# A nanobody against a LytTR-type domain

Our target is an HTH LytTR-type domain-containing protein from Cytophagales, possibly just one domain of it. Our binder is a 119-residue nanobody.

Target sequence: MNQPAAPTSCIHIGGYAHVQPEEILFCRGDSNYTHVYFVKRRKMTVATTLGTLEDRLTAEGFVRVNRSELVNRNHIENYDGHRVTLSNGTMMPISRRRRKDVRQQLESAFGVFQTLPLQYA

Starting nanobody: QVQLQESGGGLVQAGGSLRLSCAASGIISGNTNMAWYRQTPGKQRERIAIINSSGGTDYVDSVKGRFTISRDDAKNTMYLQMNSLIPEDTAVYYCNLLDYRPSGFRLFWGRGTQVTVSS

Folding the sequences together gives this model.
Amino acid sequence: MNQPAAPTSCIHIGGYAHVQPEEILFCRGDSNYTHVYFVKRRKMTVATTLGTLEDRLTAEGFVRVNRSELVNRNHIENYDGHRVTLSNGTMMPISRRRRKDVRQQLESAFGVFQTLPLQYA
Amino acid sequence: QVQLQESGGGLVQAGGSLRLSCAASGIISGNTNMAWYRQTPGKQRERIAIINSSGGTDYVDSVKGRFTISRDDAKNTMYLQMNSLIPEDTAVYYCNLLDYRPSGFRLFWGRGTQVTVSS
């Protein structure tokens, strides 16, 4: 596997692996390991904890939806307040205590247009 | 479950026109914002046009005067009329719907439709 030639936005996920954030669909924690699922390549399992990856990926638009899952908001296909569905069909519940924060993050990212305010109910 | 289906993409010569459609199936409220986004490889998805339930619209500068967003609420369908196309308009185009409810909102994306503008 070739390394990116000059990564300006690559994120270290474990070992020698550096990836562009937009390549990642979501991360799923499994004890002390994290499974990193990609749009177009095979998943990787890394010894980096989900919390550590969350710290590295928050600025890149990743949203923690529950205890074990961190999703890339740019790959959310739908959201209904209680669940997200990703572009590959994966469905994830949003834990009750995180629902308000997730709503605020998604509305901030997708609900506002700079020159034409979105209509609110 | 609401699903969004884009159609109308394809290959077109520079200077040509395309009309994209986005049909929403399922139950939605009467208070929605709808938008078209586009994405080229290696770049983030960019919102290019938005329309609210009152008919207000806005566009990014690169498409103003060439693209027109519209909606037909009786059919739960949004359109993007794309005129004077240039090769830089080549992208996957996605429809987006925010469906407002008293308790918050729902968000939906289509799967995208490819537009390729040849020189």
């Amino acid at each position: 596997m070739n390394q990116p030639a000059a990564p300006t936005s690559c994120i270290h996920i474990g070992g020698y692996a550096h990836v562009q954030p937009e390549e990642i669909l979501f991360c799923r924690g499994d004890s002390n390991y994290t499974h990193v699922y990609f749009v177009k390549r095979r998943k990787m399992t890394v010894a980096t904890t989900l919390g550590t990856l969350e710290d590295r990926l928050t600025a890149e638009g990743f949203v923690r939806v529950n205890r074990s899952e961190l999703v890339n908001r740019n790959h959310i296909e739908n959201y209904d307040g209680h669940r997200v569905t990703l572009s590959n069909g994966t469905m994830m519940p949003i834990s009750r205590r995180r629902r308000k924060d997730v709503r605020q993050q998604l509305e901030s990212a997708f609900g506002v247009f700079q020159t034409l305010p979105l209509q609110y109910a | 479950q609401v699903q969004l289906q884009e159609s109308g993409g394809g290959l077109v010569q520079a200077g040509g026109s395309l009309r994209l459609s986005c049909a929403a199936s399922g139950i939605i409220s009467g208070n929605t914002n709808m938008a078209w986004y586009r994405q080229t490889p290696g770049k983030q998805r960019e919102r290019i046009a938005i329309i609210n339930s009152s008919g207000g619209t806005d566009y990014v500068d690169s498409v103003k005067g060439r693209f027109t967003i519209s909606r037909d609420d009786a059919k739960n369908t949004m359109y993007l009329q794309m005129n004077s196309l240039i090769p830089e308009d080549t992208a996957v185009y996605y429809c987006n719907l925010l469906d407002y409810r008293p308790s918050g909102f729902r968000l939906f994306w289509g799967r995208g439709t490819q537009v390729t503008v040849s020189s």

The site takes in a target strand, E77 to Y79, a helix carrying L106 and F110, and the loop that follows, G111 to T115. At the start, the nanobody's CDR3 lies against the strand and helix, while CDR2 meets the loop. Numbering is sequential along each chain, with no antibody scheme.

Every structure and change in binding here is computed, and none is measured in a lab. All swaps are in the nanobody, and each mutant is built on and compared with the best so far, our working design.

## G56I and D58E

We begin in CDR2 with G56I and D58E, and the mutant is predicted to bind better. Binder D58 already touches target F113 and hydrogen-bonds to T115. The longer glutamate packs against F113, Q114 and T115 and bonds to the backbone of the latter two, while I56 only grazes F113. Extra reach may be what helps, though the swaps arrive together. This becomes the working design.

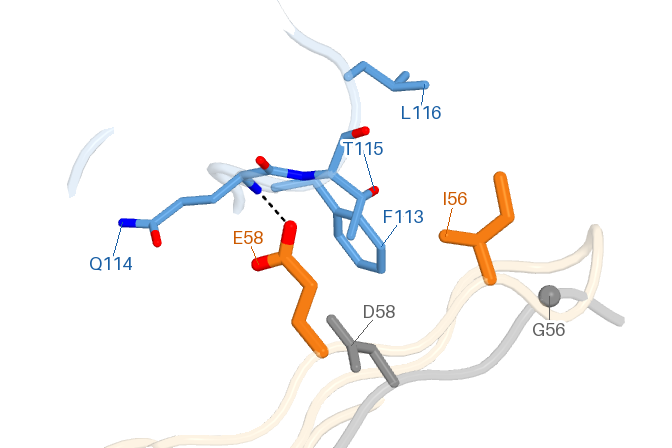
G56I and D58E beside target F113 to L116, with old side chains gray, new ones orange and target residues blue. Only one of the repeated predictions is pictured each time, with dashes for its possible hydrogen bonds; only those that persist from model to model count as bonds in the text.

## I50Y and E58M

With I50Y and E58M, also in CDR2, predicted binding is worse. Binder position 50 trades target F113 for V112. Methionine lacks glutamate's carboxylate, so the bonds to the target's Q114 and T115 backbone vanish, leaving a faint contact with L116. That loss is a plausible cause, and we keep the working design.

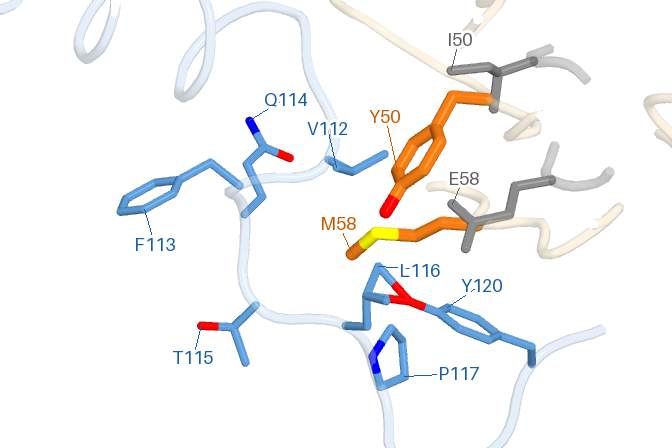
I50Y and E58M with target V112 to P117 and Y120.

## I56V, R106K and F108Q

Combining I56V in CDR2 with R106K and F108Q in CDR3 gives a mutant predicted to bind better. The smaller valine settles against target F113, the lysine meets N78 where arginine met D80, and the glutamine finds no lasting partner. The nanobody also repositions, bringing framework Q44 against target P21 and N72. We cannot single out a cause, and all three swaps go forward.

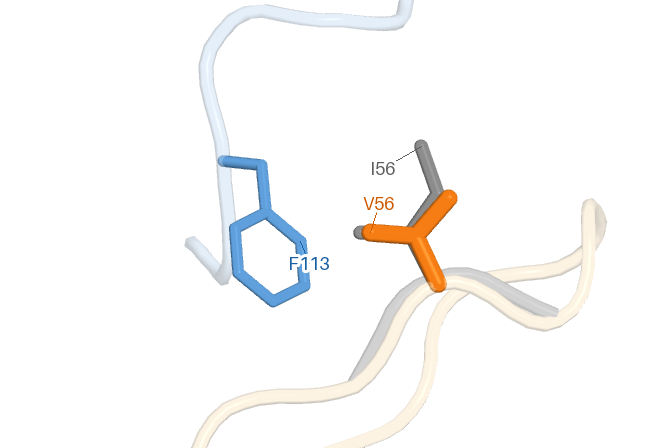
I56V beside target F113, with the old binder laid onto the new pose.

## L98Y and L107A

The CDR3 pair L98Y and L107A is predicted to bind far worse. Both binder leucines rest on target F110 in the working design, and L107 also pairs its backbone with E77. The mutant has no reliable placement, so we cannot read its contacts. Enlarging one leucine while trimming the other may spoil the hydrophobic fit around F110.

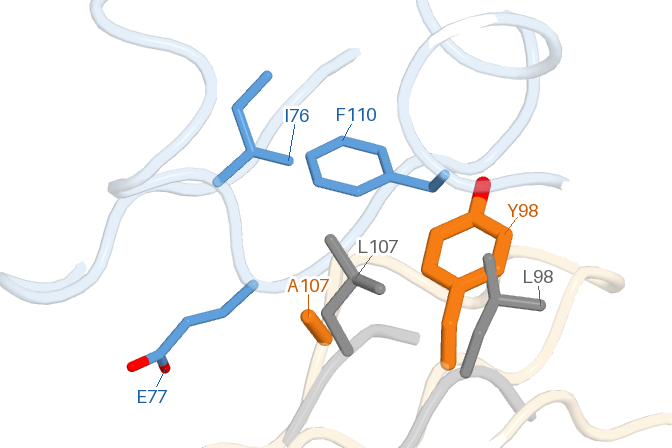
L98Y and L107A near target I76, E77 and F110, with the mutant laid onto the earlier pose.

## S103G

On its own, S103G in CDR3 is predicted to bind better. The serine hydrogen-bonds to the backbone of target D80 and pairs with G81. Glycine gives up the D80 bond, keeps the pairing, and takes a backbone hydrogen bond from the target's R103. Having no side chain probably lets the loop nestle closer or bend more freely. We carry G103 forward.

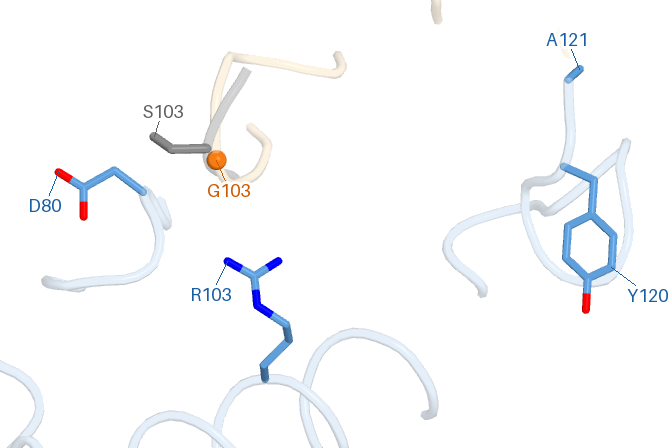
S103G with target D80, R103, Y120 and A121.

## Y100F, G103V and F105V

Y100F, G103V and F105V, all in CDR3, make a mutant predicted to bind far worse. Without its hydroxyl, binder position 100 loses its bond to the target's F113 backbone, and V103 loses glycine's backbone bonds. Binder F105 spans target Y79, L106, F110 and V112, whereas valine only skims Y79 and D80. The nanobody shifts, plausibly because that hydrophobic patch is left unfilled.

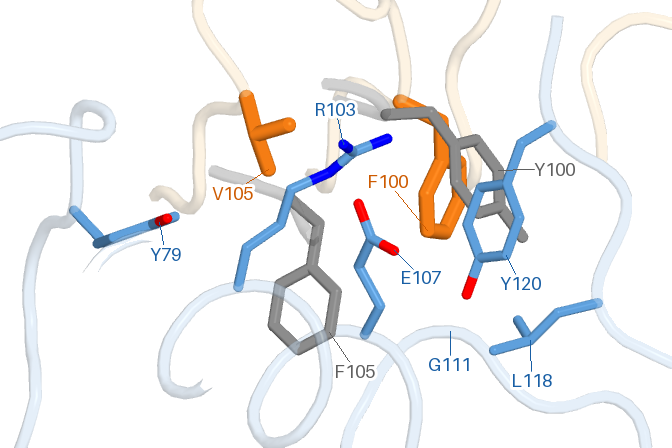
Y100F and F105V near target Y79, R103 and L118, with the old binder laid onto the new pose.

## N33H

A single CDR1 swap, N33H, is predicted to bind far worse. The asparagine sits lightly against target G111 to F113. Histidine packs on V112, but binder R47 loses its bond to the target's A109 backbone and binder L107 leaves I76. The ring may be too bulky here, gaining local contact at the expense of the wider fit.

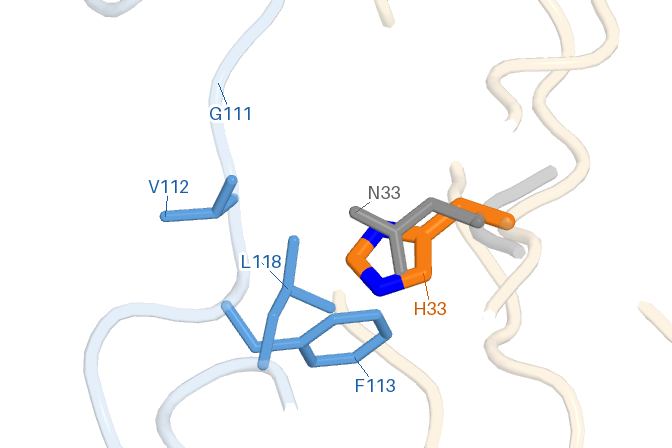
N33H with target G111, V112, F113 and L118.

## P102I and L107W

For P102I and L107W in CDR3, the prediction is far worse binding. Proline brushes target D80, and isoleucine has no stable partner. Tryptophan keeps target I76 and F110 and adds Y79, but leucine's backbone pairing with E77 is gone. The nanobody moves, and its F105 comes off target F110. Crowding by the large ring could explain this, as could losing proline's stiffness.

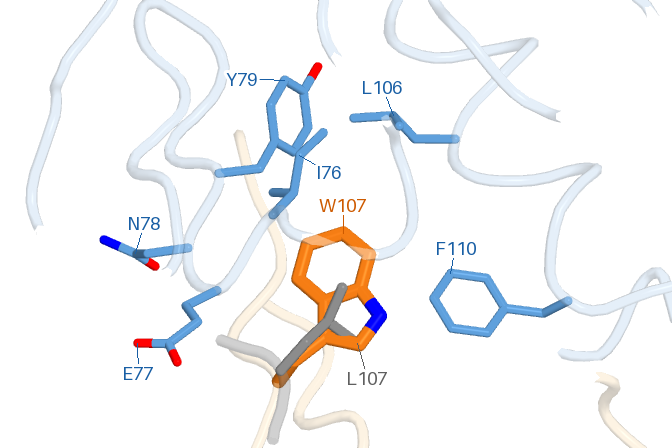
L107W among target I76 to Y79, L106 and F110.

## N33Q and L98P

Pair N33Q in CDR1 with L98P in CDR3, and the mutant is predicted to bind far worse. Glutamine only brushes target V112, L116 and P117, while proline loses leucine's light touch on F110 and V112. Those old contacts seem too slight to explain the drop. Proline may distort the base of CDR3, which would fit the changed pose.

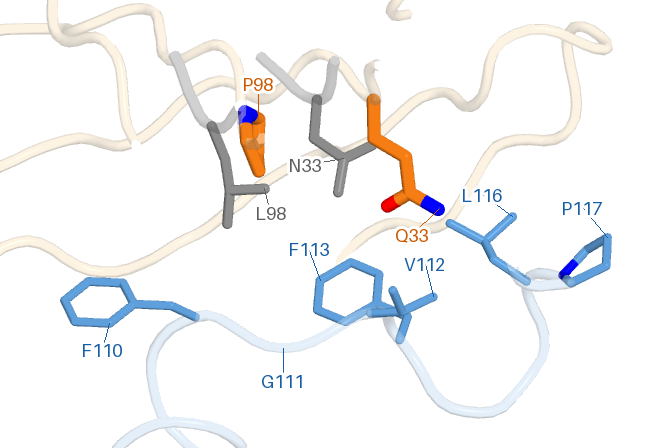
N33Q and L98P with target F110 to F113, L116 and P117.

## I50Y, Y100N and G103L

The mutant with I50Y in CDR2 and Y100N and G103L in CDR3 is predicted to bind worse. Binder Y50 keeps isoleucine's contact with target G111 and adds a hydrogen bond, and L103 retains glycine's backbone bonds. However, N100 loses tyrosine's bond to the target's F113 backbone, and as the nanobody shifts, its V56 and E58 leave F113 too. Loosening around that ring may outweigh the new bond.

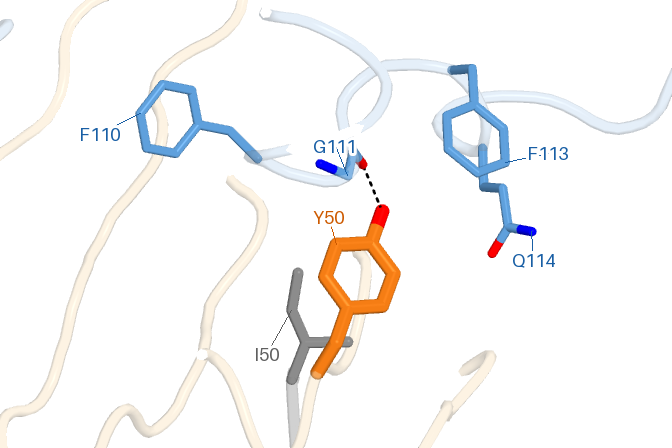
I50Y with target F110, G111, F113 and Q114.

## N52M, V56W and G103R

Next come N52M and V56W in CDR2 with G103R in CDR3, together predicted to bind far worse. Both CDR2 positions let go of target F113: methionine just reaches Q114, and tryptophan finds no consistent contact. The binder's new arginine bonds to target H82, but glycine's backbone bonds to target G81 and R103 disappear. Larger side chains apparently fit poorly in this combination.

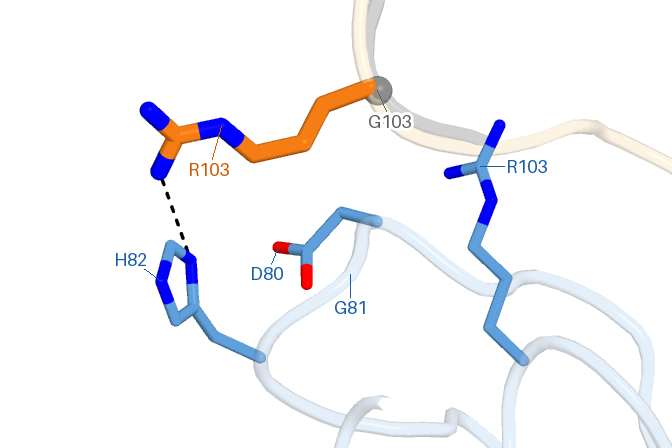
Binder swap G103R with target D80, G81, H82 and R103.

## L98R, G103L and L107Q

Predicted binding is far worse with L98R, G103L and L107Q in CDR3. Binder R98 and Q107 gain hydrogen bonds to the backbone of target L106 and I76, respectively, while L103 exchanges glycine's bonds for contact with D80. Yet in the new pose, binder positions 105, 107 and 109 all lose target F110. Polar bonds seem a poor substitute for covering that hydrophobic ring.

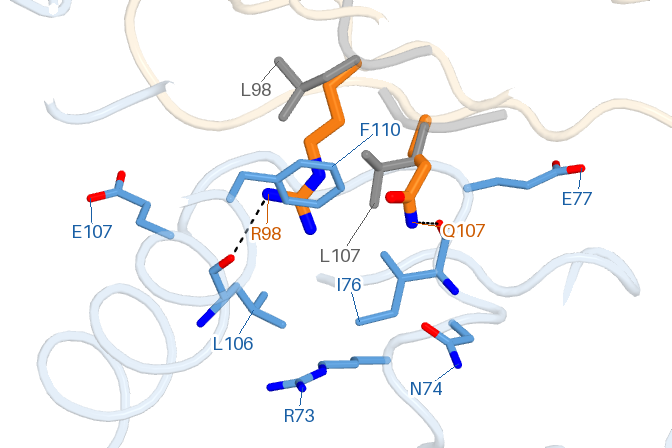
L98R and L107Q near target I76, E77, L106 and F110.

## G103T, F105W and L107D

Staying in CDR3, G103T, F105W and L107D are predicted to bind far worse, and no dependable complex emerges. In the working design, these positions pair their backbones with target G81, Y79 and E77. Aspartate would put a negative charge beside target F110 and the acidic E77, and the other swaps add bulk. Any of these could unsettle the loop.

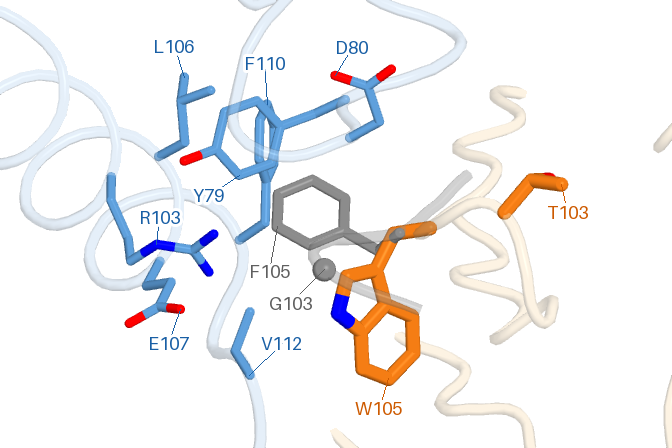
G103T and F105W near target Y79, D80, R103 and F110, with the mutant laid onto the earlier pose.

## N33S, I50F and K106R

N33S, I50F and K106R, one in each CDR, are predicted to bind worse. Serine bonds to target T115, phenylalanine meets Q114 where isoleucine met G111, and arginine loosens lysine's contact with N78. Binder V56 and E58 come off target F113. The nanobody appears to slide along the loop, making new bonds that do not repay the losses.

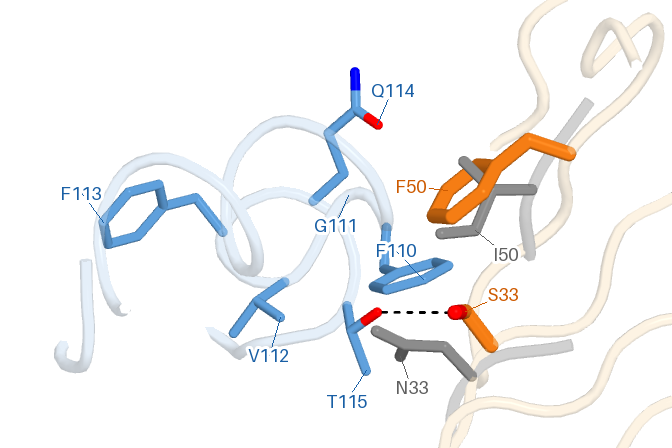
N33S and I50F along target F110 to T115.

## N33I, Y100F and F105D

When N33I in CDR1 joins Y100F and F105D in CDR3, the mutant is predicted to bind far worse. Its placement is too uncertain to assign contacts. The swaps remove polar groups facing the target loop and put a charge where phenylalanine covers target Y79, L106, F110 and V112. Burying that charge would probably be costly, though it is not tested alone.

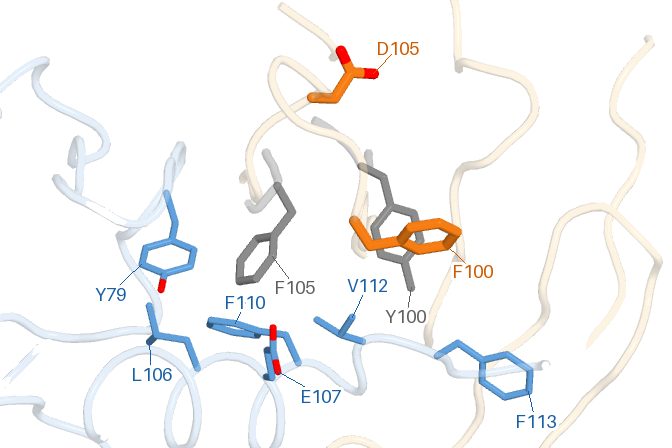
Y100F and F105D near target Y79, L106, F110 and V112, with the mutant laid onto the earlier pose.

## N33Y and V56I

Far worse binding is predicted for N33Y in CDR1 with V56I in CDR2. Tyrosine touches much more than asparagine does, bonding to the backbone of target L116 to L118, and position 56 moves from target F113 to L116. Meanwhile the nanobody shifts, and its G103 loses the bond to target R103. As with histidine, a ring at position 33 seems to disturb the wider fit.

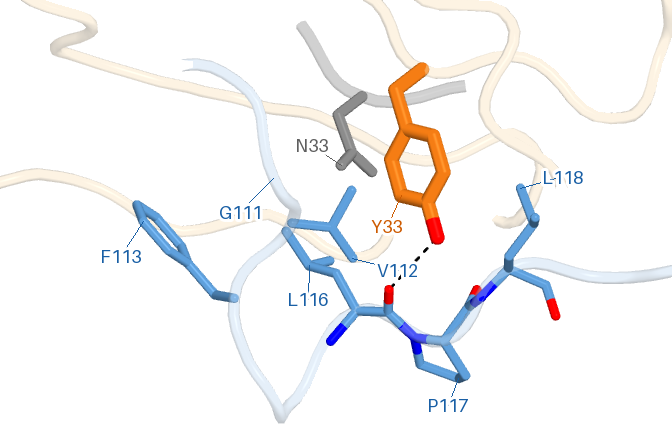
N33Y with target G111 to F113 and L116 to L118.

## I50M and G103E

I50M in CDR2 with G103E in CDR3 is predicted to bind far worse. Methionine keeps target G111 and adds V112. Glutamate forfeits glycine's backbone bonds and merely skirts target Y79 to H82. Its bulk, and its charge near the target's acidic D80, are plausible liabilities, although methionine may contribute. The working design stays as it is.

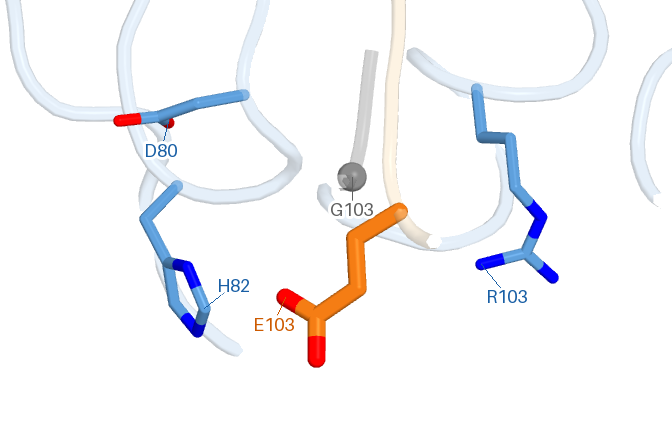
G103E with target D80, H82 and R103.

## N52Y, Y100L and Q108F

With N52Y in CDR2 and Y100L and Q108F in CDR3, the mutant is predicted to bind better. Binder Y52 keeps asparagine's contact with target F113, adds Q114, and bonds to the F113 backbone, a bond that position 100 gives up as leucine. Position 108 still has no regular partner. The pose adjusts, and binder N33 bonds to the backbone of target G111 and V112. Tyrosine may be the useful change, but nothing isolates it. We keep all three swaps.

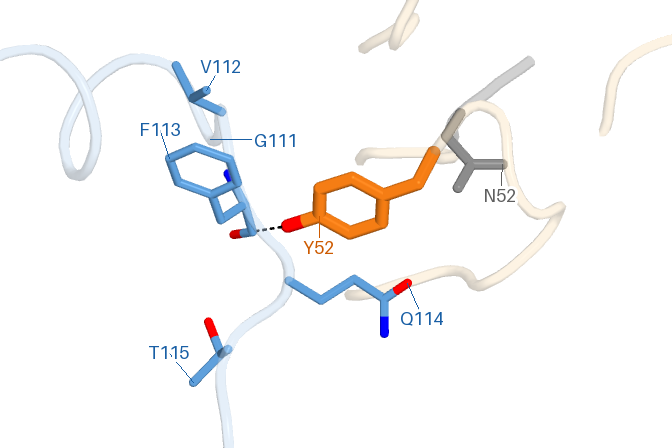
N52Y along target G111 to T115.

## The resulting nanobody

That mutant is the best overall, with a confidently modelled interface, and is predicted to bind far better than the start. It carries N52Y, G56V, D58E, Y100L, S103G and R106K, with position 108 back at phenylalanine.

Final sequence: QVQLQESGGGLVQAGGSLRLSCAASGIISGNTNMAWYRQTPGKQRERIAIIYSSGVTEYVDSVKGRFTISRDDAKNTMYLQMNSLIPEDTAVYYCNLLDLRPGGFKLFWGRGTQVTVSS

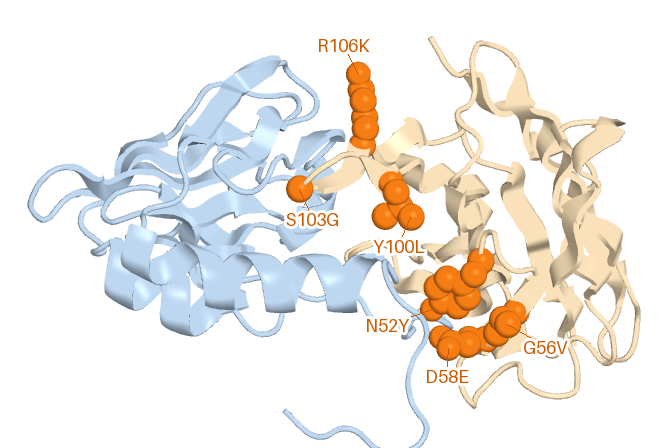
The whole final complex, with the target pale blue, the binder pale orange and side chains that differ from the start as orange spheres.

## What this target wants

The predictions favor a CDR3 that pairs its backbone with target E77 and Y79 and covers F110 with hydrophobic side chains: binder L98, F105 and L107. Every mutant altering these three fares far worse, though always with more than one swap. At binder position 103, glycine is favored, and it beats serine in a direct comparison.

Along target G111 to T115, the predictions favor side chains that reach the exposed backbone: the binder's compact N33, aromatic Y52 and long, polar E58, with modestly sized I50 and V56 packing alongside. Framework Q39, Q44, R45 and R47 add hydrogen bonds around target E22, N72, N74 and A109, but are never swapped.

The predictions argue against rings at binder position 33, side chains at 103, and charged or resized residues around target F110. They also caution against judging a swap by its own new contacts, since a local gain often comes with a looser fit elsewhere.